# Side-chain changes in a nanobody against a Micrococcaceae protein

The target was the integration host factor-like helix-two turn-helix domain-containing protein from Micrococcaceae.

Target sequence: MALRPLTDDERAAAREKATRARTARADVKKGLRERRMTVAQILERADQEEAVSRLKVSDLLESTPGIGKVRSAAIMEEIGIARTRRLRGLGVHQRKALIEYLDR

Starting nanobody, numbered sequentially along the chain: QWQLVESGGGLVQAGGSLRLSCTASGFDFSIRRMGWYRQTAGNEREWVAFINVVGDTKYADSVKGRFTISRDNAKNTVYLQMNSLKPEDTAVYYCATTTLILRGPFRRPIYWGQGTPVTVSS

Structure prediction before any mutation:
């Protein structure tokens, strides 16, 4: 990190990047809520997009119709996913289990 | 069709040990939480132990420190090592797995094996 203040252009670029990240995560959550996207598709997108890869697993689960905080916690315990885990931190078996449970 | 086949039950004296096995077929074993339950005559099935997808375990208070659940994904097999057995451990032991059904009402049906009897004599 530079020791100098950011320029106005640098601050604007950071805001744009943050906005794109929030938009990308909102898009996948909305797609899941509206049943237009599957968990498998979102995980593939996370492999290609840093913003999506940083989405919390709990936020993904709670965007799934019929899954609130209690059910989300139960699913994560069964699969062995830590409460703060983000999509990029999922192992192969955990990804497969999420797809099997949620895309059926 | 999902199938769970338990084995390793039998007669053992109090203080002894026994190892139960359960072989699964018809589903992807590696992504399922596996468990053991037991049932005595006239009673409901009681939970004994779970092992989740990454190998984390949980035990009923009555068996903690004496029983160990483990899994071998290469063999589609879950085990229950039972040590320091007591007469109250006498039961039919069932291997179990669950699934999650999100279409319609939220449900977690349990799929059972046929059971393997364990008798612990005093």
């Amino acid at each position: 990190m530079a020791l100098r203040p950011l320029t106005d252009d640098e601050r604007a670029a950071a805001r744009e990047k943050a906005t794109r990240a929030r938009t990308a995560r909102a898009d996948v959550k909305k797609g899941l809520r509206e049943r237009r996207m599957t968990v498998a598709q979102i995980l593939e997108r996370a492999d290609q997009e840093e913003a999506v890869s940083r989405l919390k697993v709990s936020d993904l689960l709670e965007s799934t119709p019929g899954i609130g905080k209690v059910r989300s916690a139960a699913i994560m315990e069964e699969i062995g996913i830590a409460r703060t885990r983000r999509l990029r931190g999922l192992g192969v078996h955990q990804r497969k289990a999420l797809i099997e449970y949620l895309d059926r | 069709q999902w199938q769970l086949v338990e084995s390793g039950g039998g007669l053992v004296q109090a203080g002894g040990s026994l190892r139960l096995s359960c072989t699964a077929s018809g589903f992807d074993f590696s992504i399922r939480r596996m468990g053991w339950y037991r049932q005595t005559a006239g009673n409901e099935r009681e939970w004994v132990a779970f092992i989740n997808v990454v190998g984390d375990t949980k035990y009923a208070d009555s068996v903690k420190g004496r029983f160990t659940i483990s899994r071998d994904n290469a063999k589609n097999t879950v085990y229950l090592q039972m040590n320091s057995l007591k007469p109250e451990d006498t039961a039919v032991y069932y291997c179990a797995t669950t699934t999650l059904i999100l279409r319609g009402p939220f449900r977690r049906p349990i799929y059972w094996g046929q059971g393997t009897p364990v008798t612990v004599s005093s």

All structures and changes in binding described here were predicted by computation, not measured.

## Ile31 to Trp, Phe106 to Arg and Arg108 to Ile

Predicted affinity for this mutant fell far below that of the starting design, the first baseline. In CDR1, Ile31 had rested against target Lys96, Ala97 and Glu100. In CDR3, Phe106 had lain against target Arg71, and Arg108 had formed a salt bridge with target Glu78. Added bulk, charge repulsion or the lost bridge could each have hurt, but the mutant could not be placed reliably.

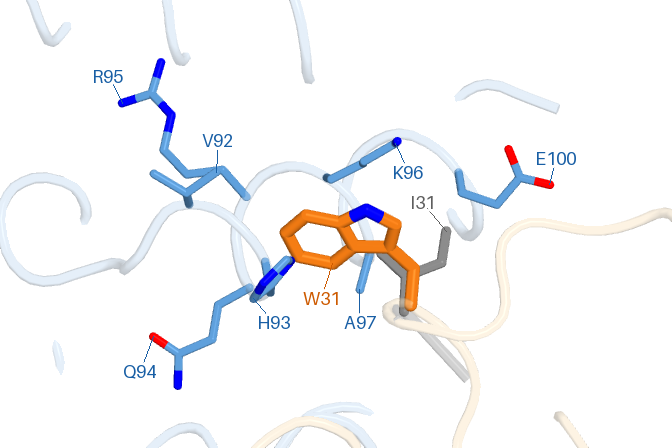
Ile31 to Trp overlaid on the baseline pose, with the old side chain gray, the new one orange and target residues, including Lys96, Ala97 and Glu100, blue. These views use one predicted model apiece and draw its polar contacts as dashes; the text goes by what most predictions agree on, which may be fewer bonds.

## Ile31 to Leu and Leu100 to Gln

Consider Ile31 to Leu with Leu100 to Gln: modelled affinity was greatly lowered. Leu100, in CDR3, had nestled against target Ile75 and Tyr101, a hydrophobic patch probably ill suited to a polar amide. No dependable pose emerged, and the altered branching at binder position 31 may also have mattered.

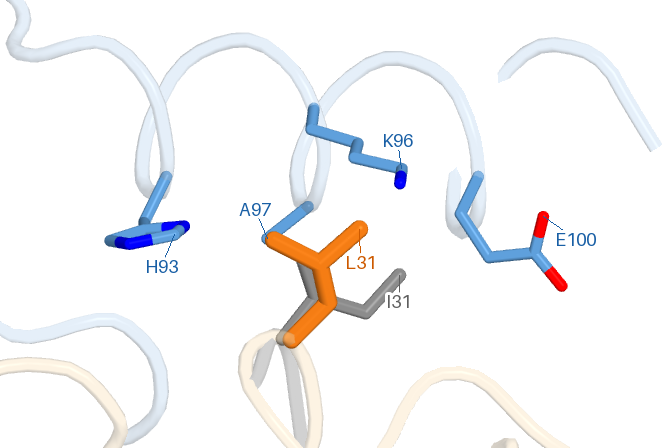
Ile31 to Leu overlaid on the baseline pose, near target Lys96, Ala97 and Glu100.

## Asp28 to Gln, Ile31 to Asp and Leu102 to Ile

When these changes were introduced, predicted binding weakened sharply. Binder Asp28 had paired with target Lys96, and binder Leu102 had touched target Ile67 and the target's own Leu102. The new pose was uncertain, but losing a charge pair and putting an acid near target Glu100 were plausible costs.

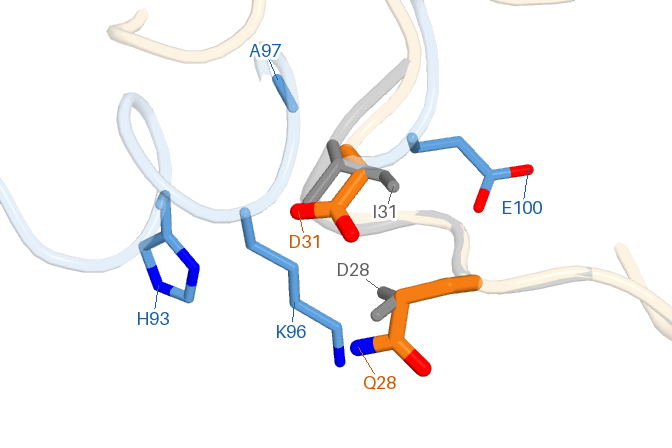
Ile31 to Asp and Asp28 to Gln overlaid on the baseline pose, near target Lys96 and Glu100.

## Val54 to Gly

The prediction for Val54 to Gly was an improvement, making this mutant the baseline. The CDR2 valine had sat against target Gly80 and Gln94, whereas glycine only grazed target Ile79 and Gln94.

Removing the side chain may have let the binder settle differently. Its Arg33 gained a salt bridge with target Glu78, and its Asn52 met target Gly80. Binder Arg32 exchanged a bridge with target Glu100 for a hydrogen bond to target Tyr101 and escaped the like charge of target Arg104, which also lost its hydrogen bond with binder Thr99.

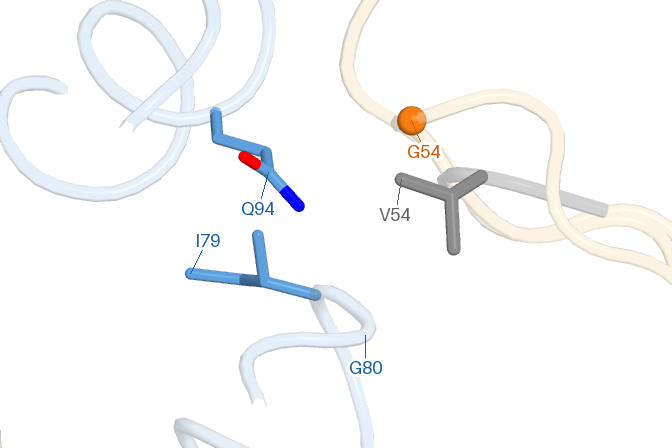
Val54 to Gly beside target Ile79, Gly80 and Gln94.

## Phe106 to Pro

Relative to the baseline, Phe106 to Pro lowered computed affinity. The aromatic ring had covered target Arg71 and Ala74, while proline reached only Arg71, and binder Arg32 lost its hydrogen bond to target Tyr101. Proline's constrained backbone may also have suited CDR3 poorly.

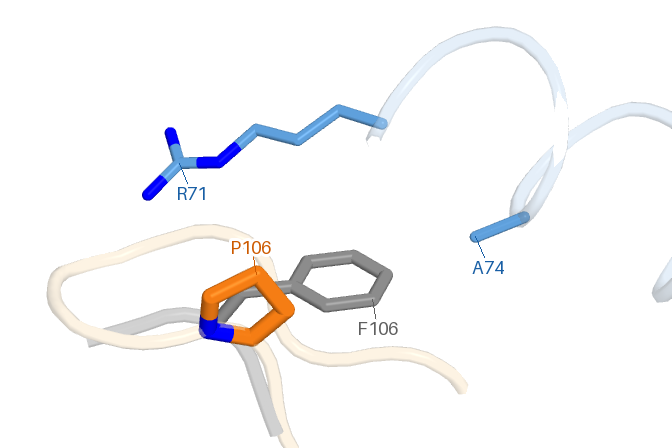
Phe106 to Pro beside target Arg71 and Ala74.

## Asp28 to Gln, Ser30 to Tyr and Val53 to Ser

With these changes, binding was expected to weaken greatly. Binder Ser30 had touched target His93, and binder Val53 had fitted against target Ile79, His93 and Gln94. No convincing pose remained to distinguish crowding by tyrosine from the loss of valine's nonpolar surface or aspartate's charge.

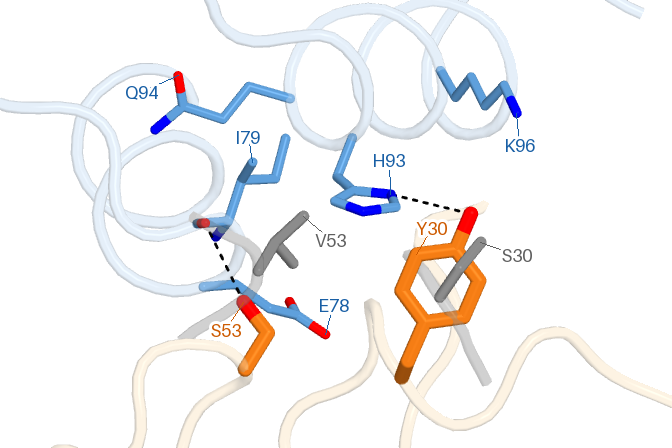
Val53 to Ser and Ser30 to Tyr near target Ile79, His93 and Gln94.

## Thr98 to Asn and Leu100 to Tyr

This pair brought a steep decline in predicted affinity. Binder Thr98 had hydrogen-bonded to target Glu78, while binder Leu100 had sat among target Ala74, Ile75, Glu78 and Tyr101. Tyrosine may have been too large for that space, although the pose was unresolved and neither change was tested alone.

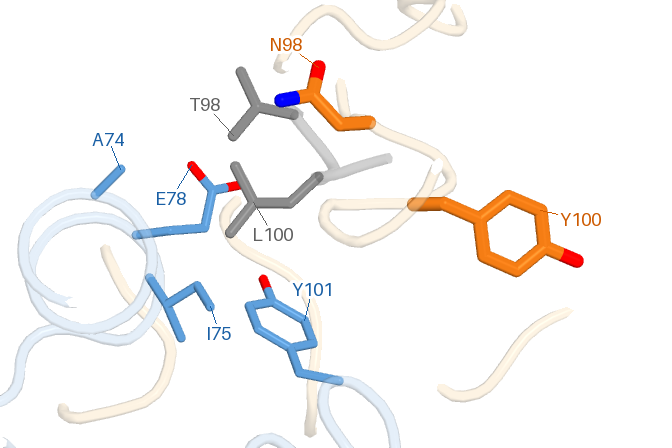
Leu100 to Tyr and Thr98 to Asn near target Ala74, Ile75, Glu78 and Tyr101.

## Thr98 to Arg and Phe106 to Pro

Consider Thr98 to Arg with Phe106 to Pro: modelled affinity dropped far below the baseline. The changes replaced a hydrogen-bond partner of target Glu78 and the ring over target Arg71 and Ala74. Proline had already been unfavorable alone, and without a trustworthy pose, arginine's part was unclear.

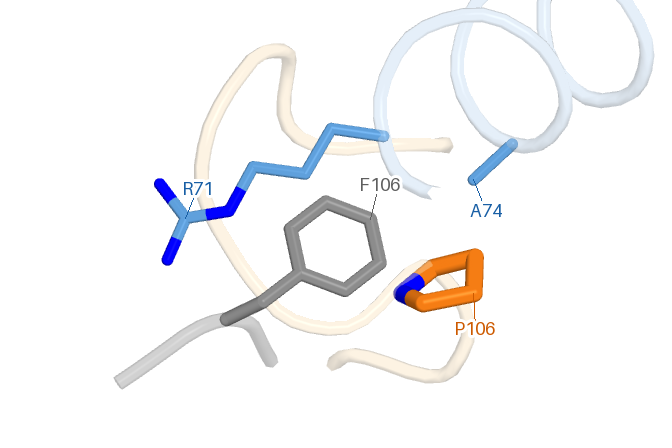
Phe106 to Pro overlaid on the baseline pose, beside target Arg71 and Ala74.

## Asp28 to Tyr

When Asp28 to Tyr was introduced alone, predicted binding became much weaker. A bulky neutral ring replaced the carboxylate that had paired with target Lys96, and the binder could no longer be positioned with confidence. This suggested that the CDR1 salt bridge mattered, though size may have added to the cost.

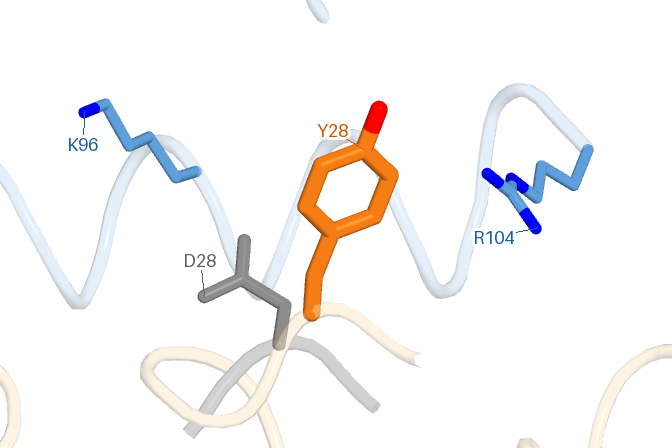
Asp28 to Tyr with target Lys96 and Arg104.

## Ser30 to Thr, Thr99 to Val and Phe106 to Leu

Computed affinity improved, and all three changes joined Gly54 in the baseline. Binder Thr30 kept the contact with target His93, and binder Leu106 touched target Arg71 but no longer Ala74. Binder Thr99 had brushed target Glu78 and Tyr101, whereas valine brushed only Glu78. These contacts did not explain the gain.

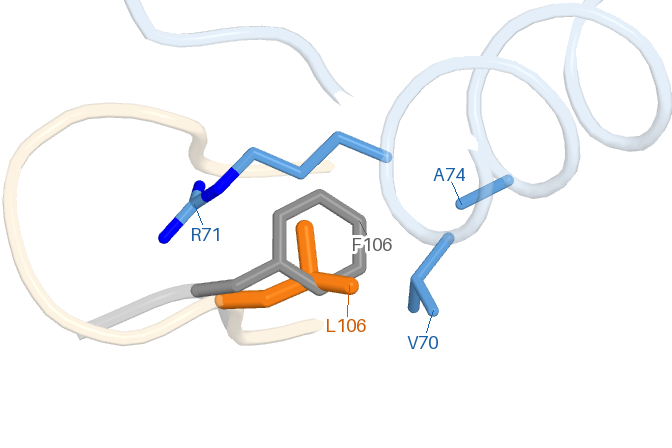
Phe106 to Leu beside target Val70, Arg71 and Ala74.

## Ile31 to Phe, Leu102 to Phe and Arg108 to Phe

Relative to the new baseline, three phenylalanines greatly lowered predicted affinity. Binder Leu102 had leaned on target Ile75, its backbone hydrogen-bonded to target Arg71. No reliable pose was found. The rings may have fitted poorly where aliphatic side chains had been, and binder Phe108 could not form a salt bridge with target Glu78.

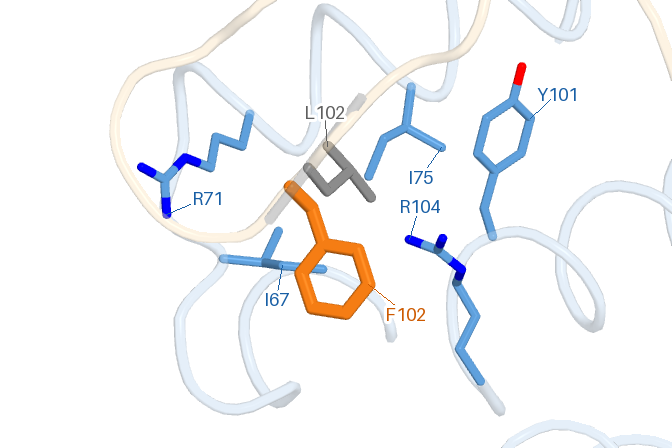
Leu102 to Phe near target Ile67, Arg71, Ile75 and Tyr101.

## Val99 to Thr

With Val99 to Thr, which restored the starting residue, modelled binding weakened sharply. Valine had only skimmed target Glu78, and threonine made no lasting target contact, too small a difference to explain the result. Since the two are similar in shape, the nonpolar valine may instead have supported the conformation of CDR3.

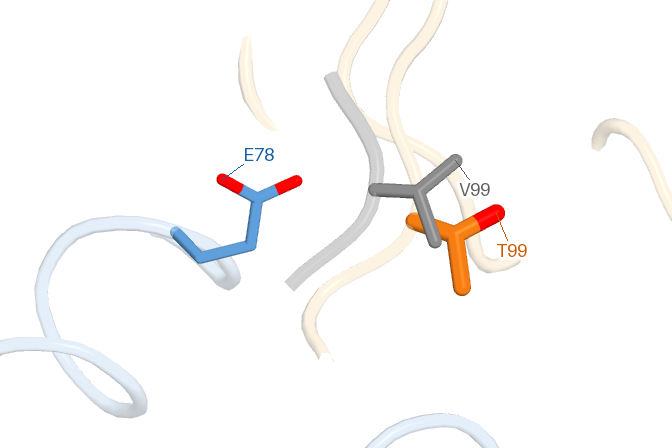
Val99 to Thr near target Glu78.

## Val53 to Gly and Leu100 to Arg

The prediction here was a large decline from the baseline. Glycine removed the side chain that had met target Ile79, His93 and Gln94, and arginine brought charge to the position facing target Ile75 and Tyr101. Either could have spoiled hydrophobic packing, but the bound arrangement was uncertain.

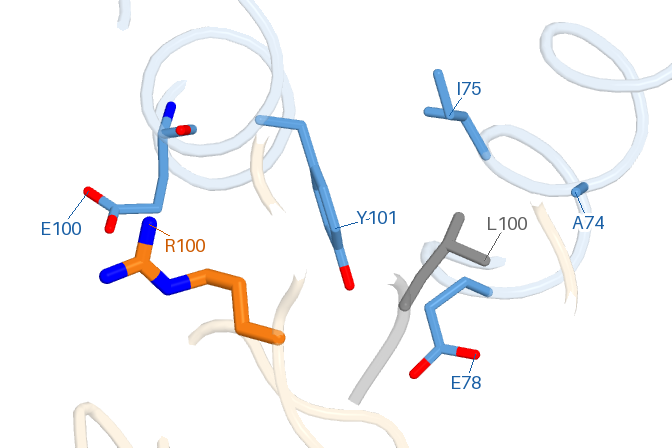
Leu100 to Arg overlaid on the baseline pose, near target Ile75, Glu78 and Tyr101.

## Thr98 to Arg and Pro109 to Ile

Consider Thr98 to Arg with Pro109 to Ile: predicted affinity rose, and both were carried into the baseline. Arg98 turned a hydrogen bond with target Glu78 into a salt bridge, and binder Arg108 gained a bridge to target Glu77. Neither residue at binder position 109 touched the target steadily. Extra positive charge plausibly suited this acidic stretch of helix, although replacing proline could also have helped by reshaping the loop.

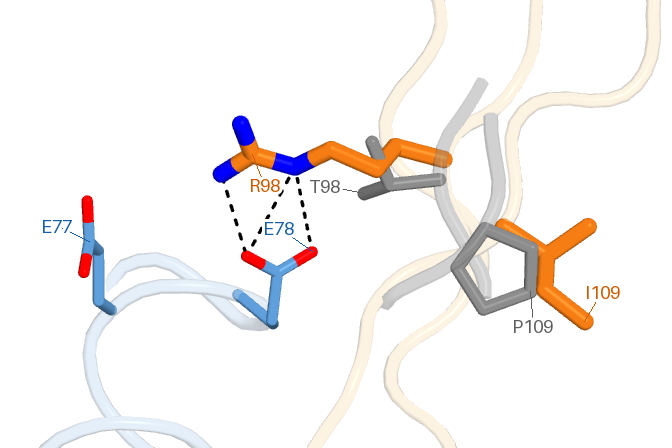
Thr98 to Arg and Pro109 to Ile with target Glu77 and Glu78.

## Asp28 to Trp and Leu102 to Tyr

Once these aromatic residues were introduced, expected binding was far weaker. Tryptophan could not keep the salt bridge with target Lys96, and tyrosine may have crowded the site where leucine had met target Ile75 and Tyr101. No credible pose was available to check either idea.

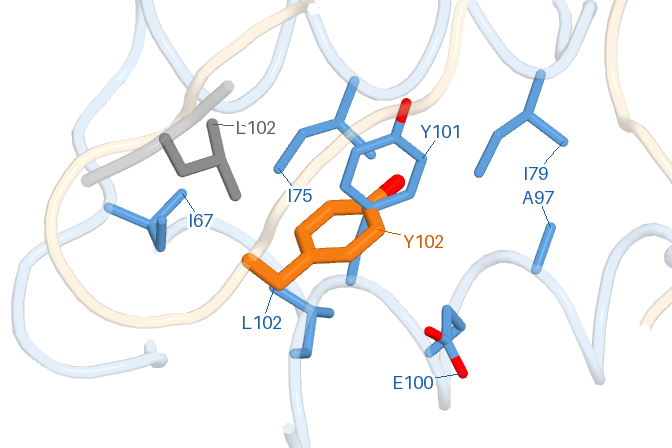
Leu102 to Tyr overlaid on the baseline pose, near target Ile67, Ile75 and Tyr101.

## Asp28 to Ser and Arg98 to Lys

Computed affinity showed a large decline. Binder Ser28 lost hold of target Lys96, binder Lys98 scarcely reached target Glu78, and binder Arg108 lost its bridge to target Glu77. Lysine thus kept arginine's charge without reproducing its pairing, though its share of the loss could not be separated from serine's.

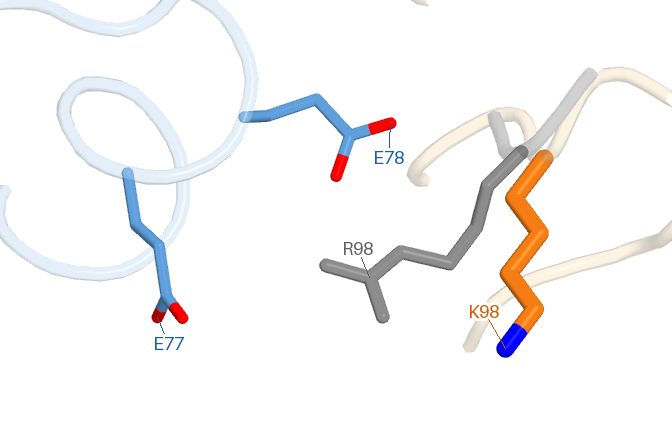
Arg98 to Lys beside target Glu77 and Glu78.

## Leu102 to Val

Leu102 to Val left predicted affinity about the same, and the baseline kept leucine. Valine preserved the backbone hydrogen bond to target Arg71 and the packing against target Ile75 and Tyr101, while binder Leu106 gained contact with Arg71. A smaller aliphatic side chain apparently sufficed here.

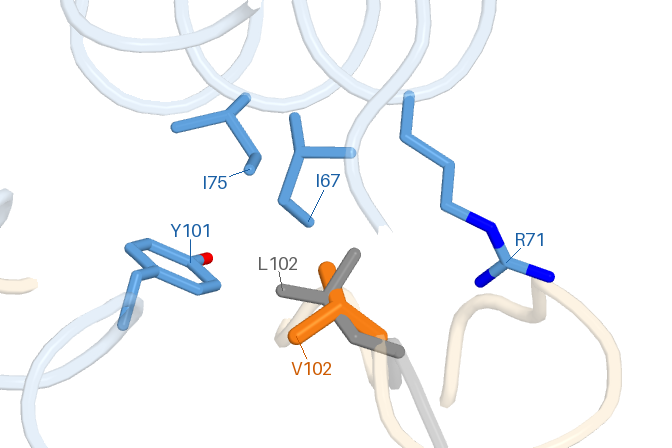
Leu102 to Val near target Ile67, Arg71, Ile75 and Tyr101.

## Val53 to Tyr, Leu100 to Ile and Arg108 to Trp

When these changes were made, modelled binding weakened greatly, and no secure pose emerged. Tryptophan could not replace arginine's salt bridges with target Glu77 and Glu78. A larger residue facing target Ile79, or different branching against target Ile75, may have compounded that loss.

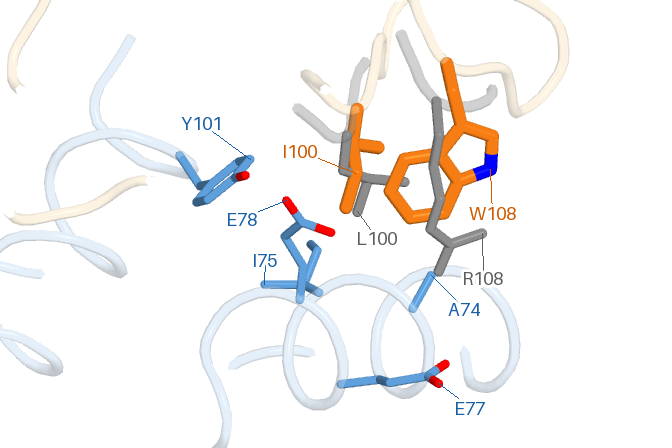
Leu100 to Ile and Arg108 to Trp near target Ile75, Glu77, Glu78 and Tyr101.

## The final design and what the target wants

The best design carried Ser30 to Thr, Val54 to Gly, Thr98 to Arg, Thr99 to Val, Phe106 to Leu and Pro109 to Ile. It was predicted to bind far better than the start, with moderate confidence in its modelled interface.

Final sequence: QWQLVESGGGLVQAGGSLRLSCTASGFDFTIRRMGWYRQTAGNEREWVAFINVGGDTKYADSVKGRFTISRDNAKNTVYLQMNSLKPEDTAVYYCATRVLILRGPLRRIIYWGQGTPVTVSS

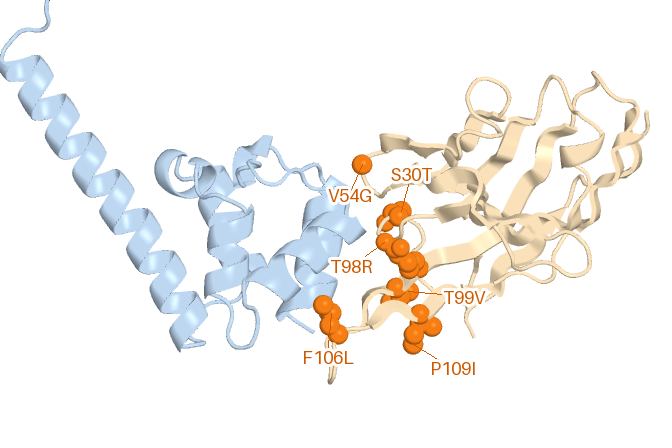
The final complex, with the target pale blue, the binder pale orange and side chains that differ from the start as orange spheres.

The predictions favored complementary charges at two sites: binder Asp28 against target Lys96, and binder Arg33, Arg98 and Arg108 around target Glu78, with Arg108 also reaching target Glu77. For packing, they favored moderately sized aliphatic side chains: binder Ile31 against target Ala97, binder Val53 against target Ile79, and binder Leu100 and Leu102 against target Ile75 and Tyr101, with valine tolerated at 102. In the binder, glycine was preferred to valine at 54, and valine to threonine at 99, despite little direct contact.

The predictions argued against removing the charge of binder Asp28 and against proline at 106. Mutants that neutralized Arg108, or put aromatic or polar residues at binder positions 31, 53, 100 or 102, also fared badly, although those changes were only ever tested in combination.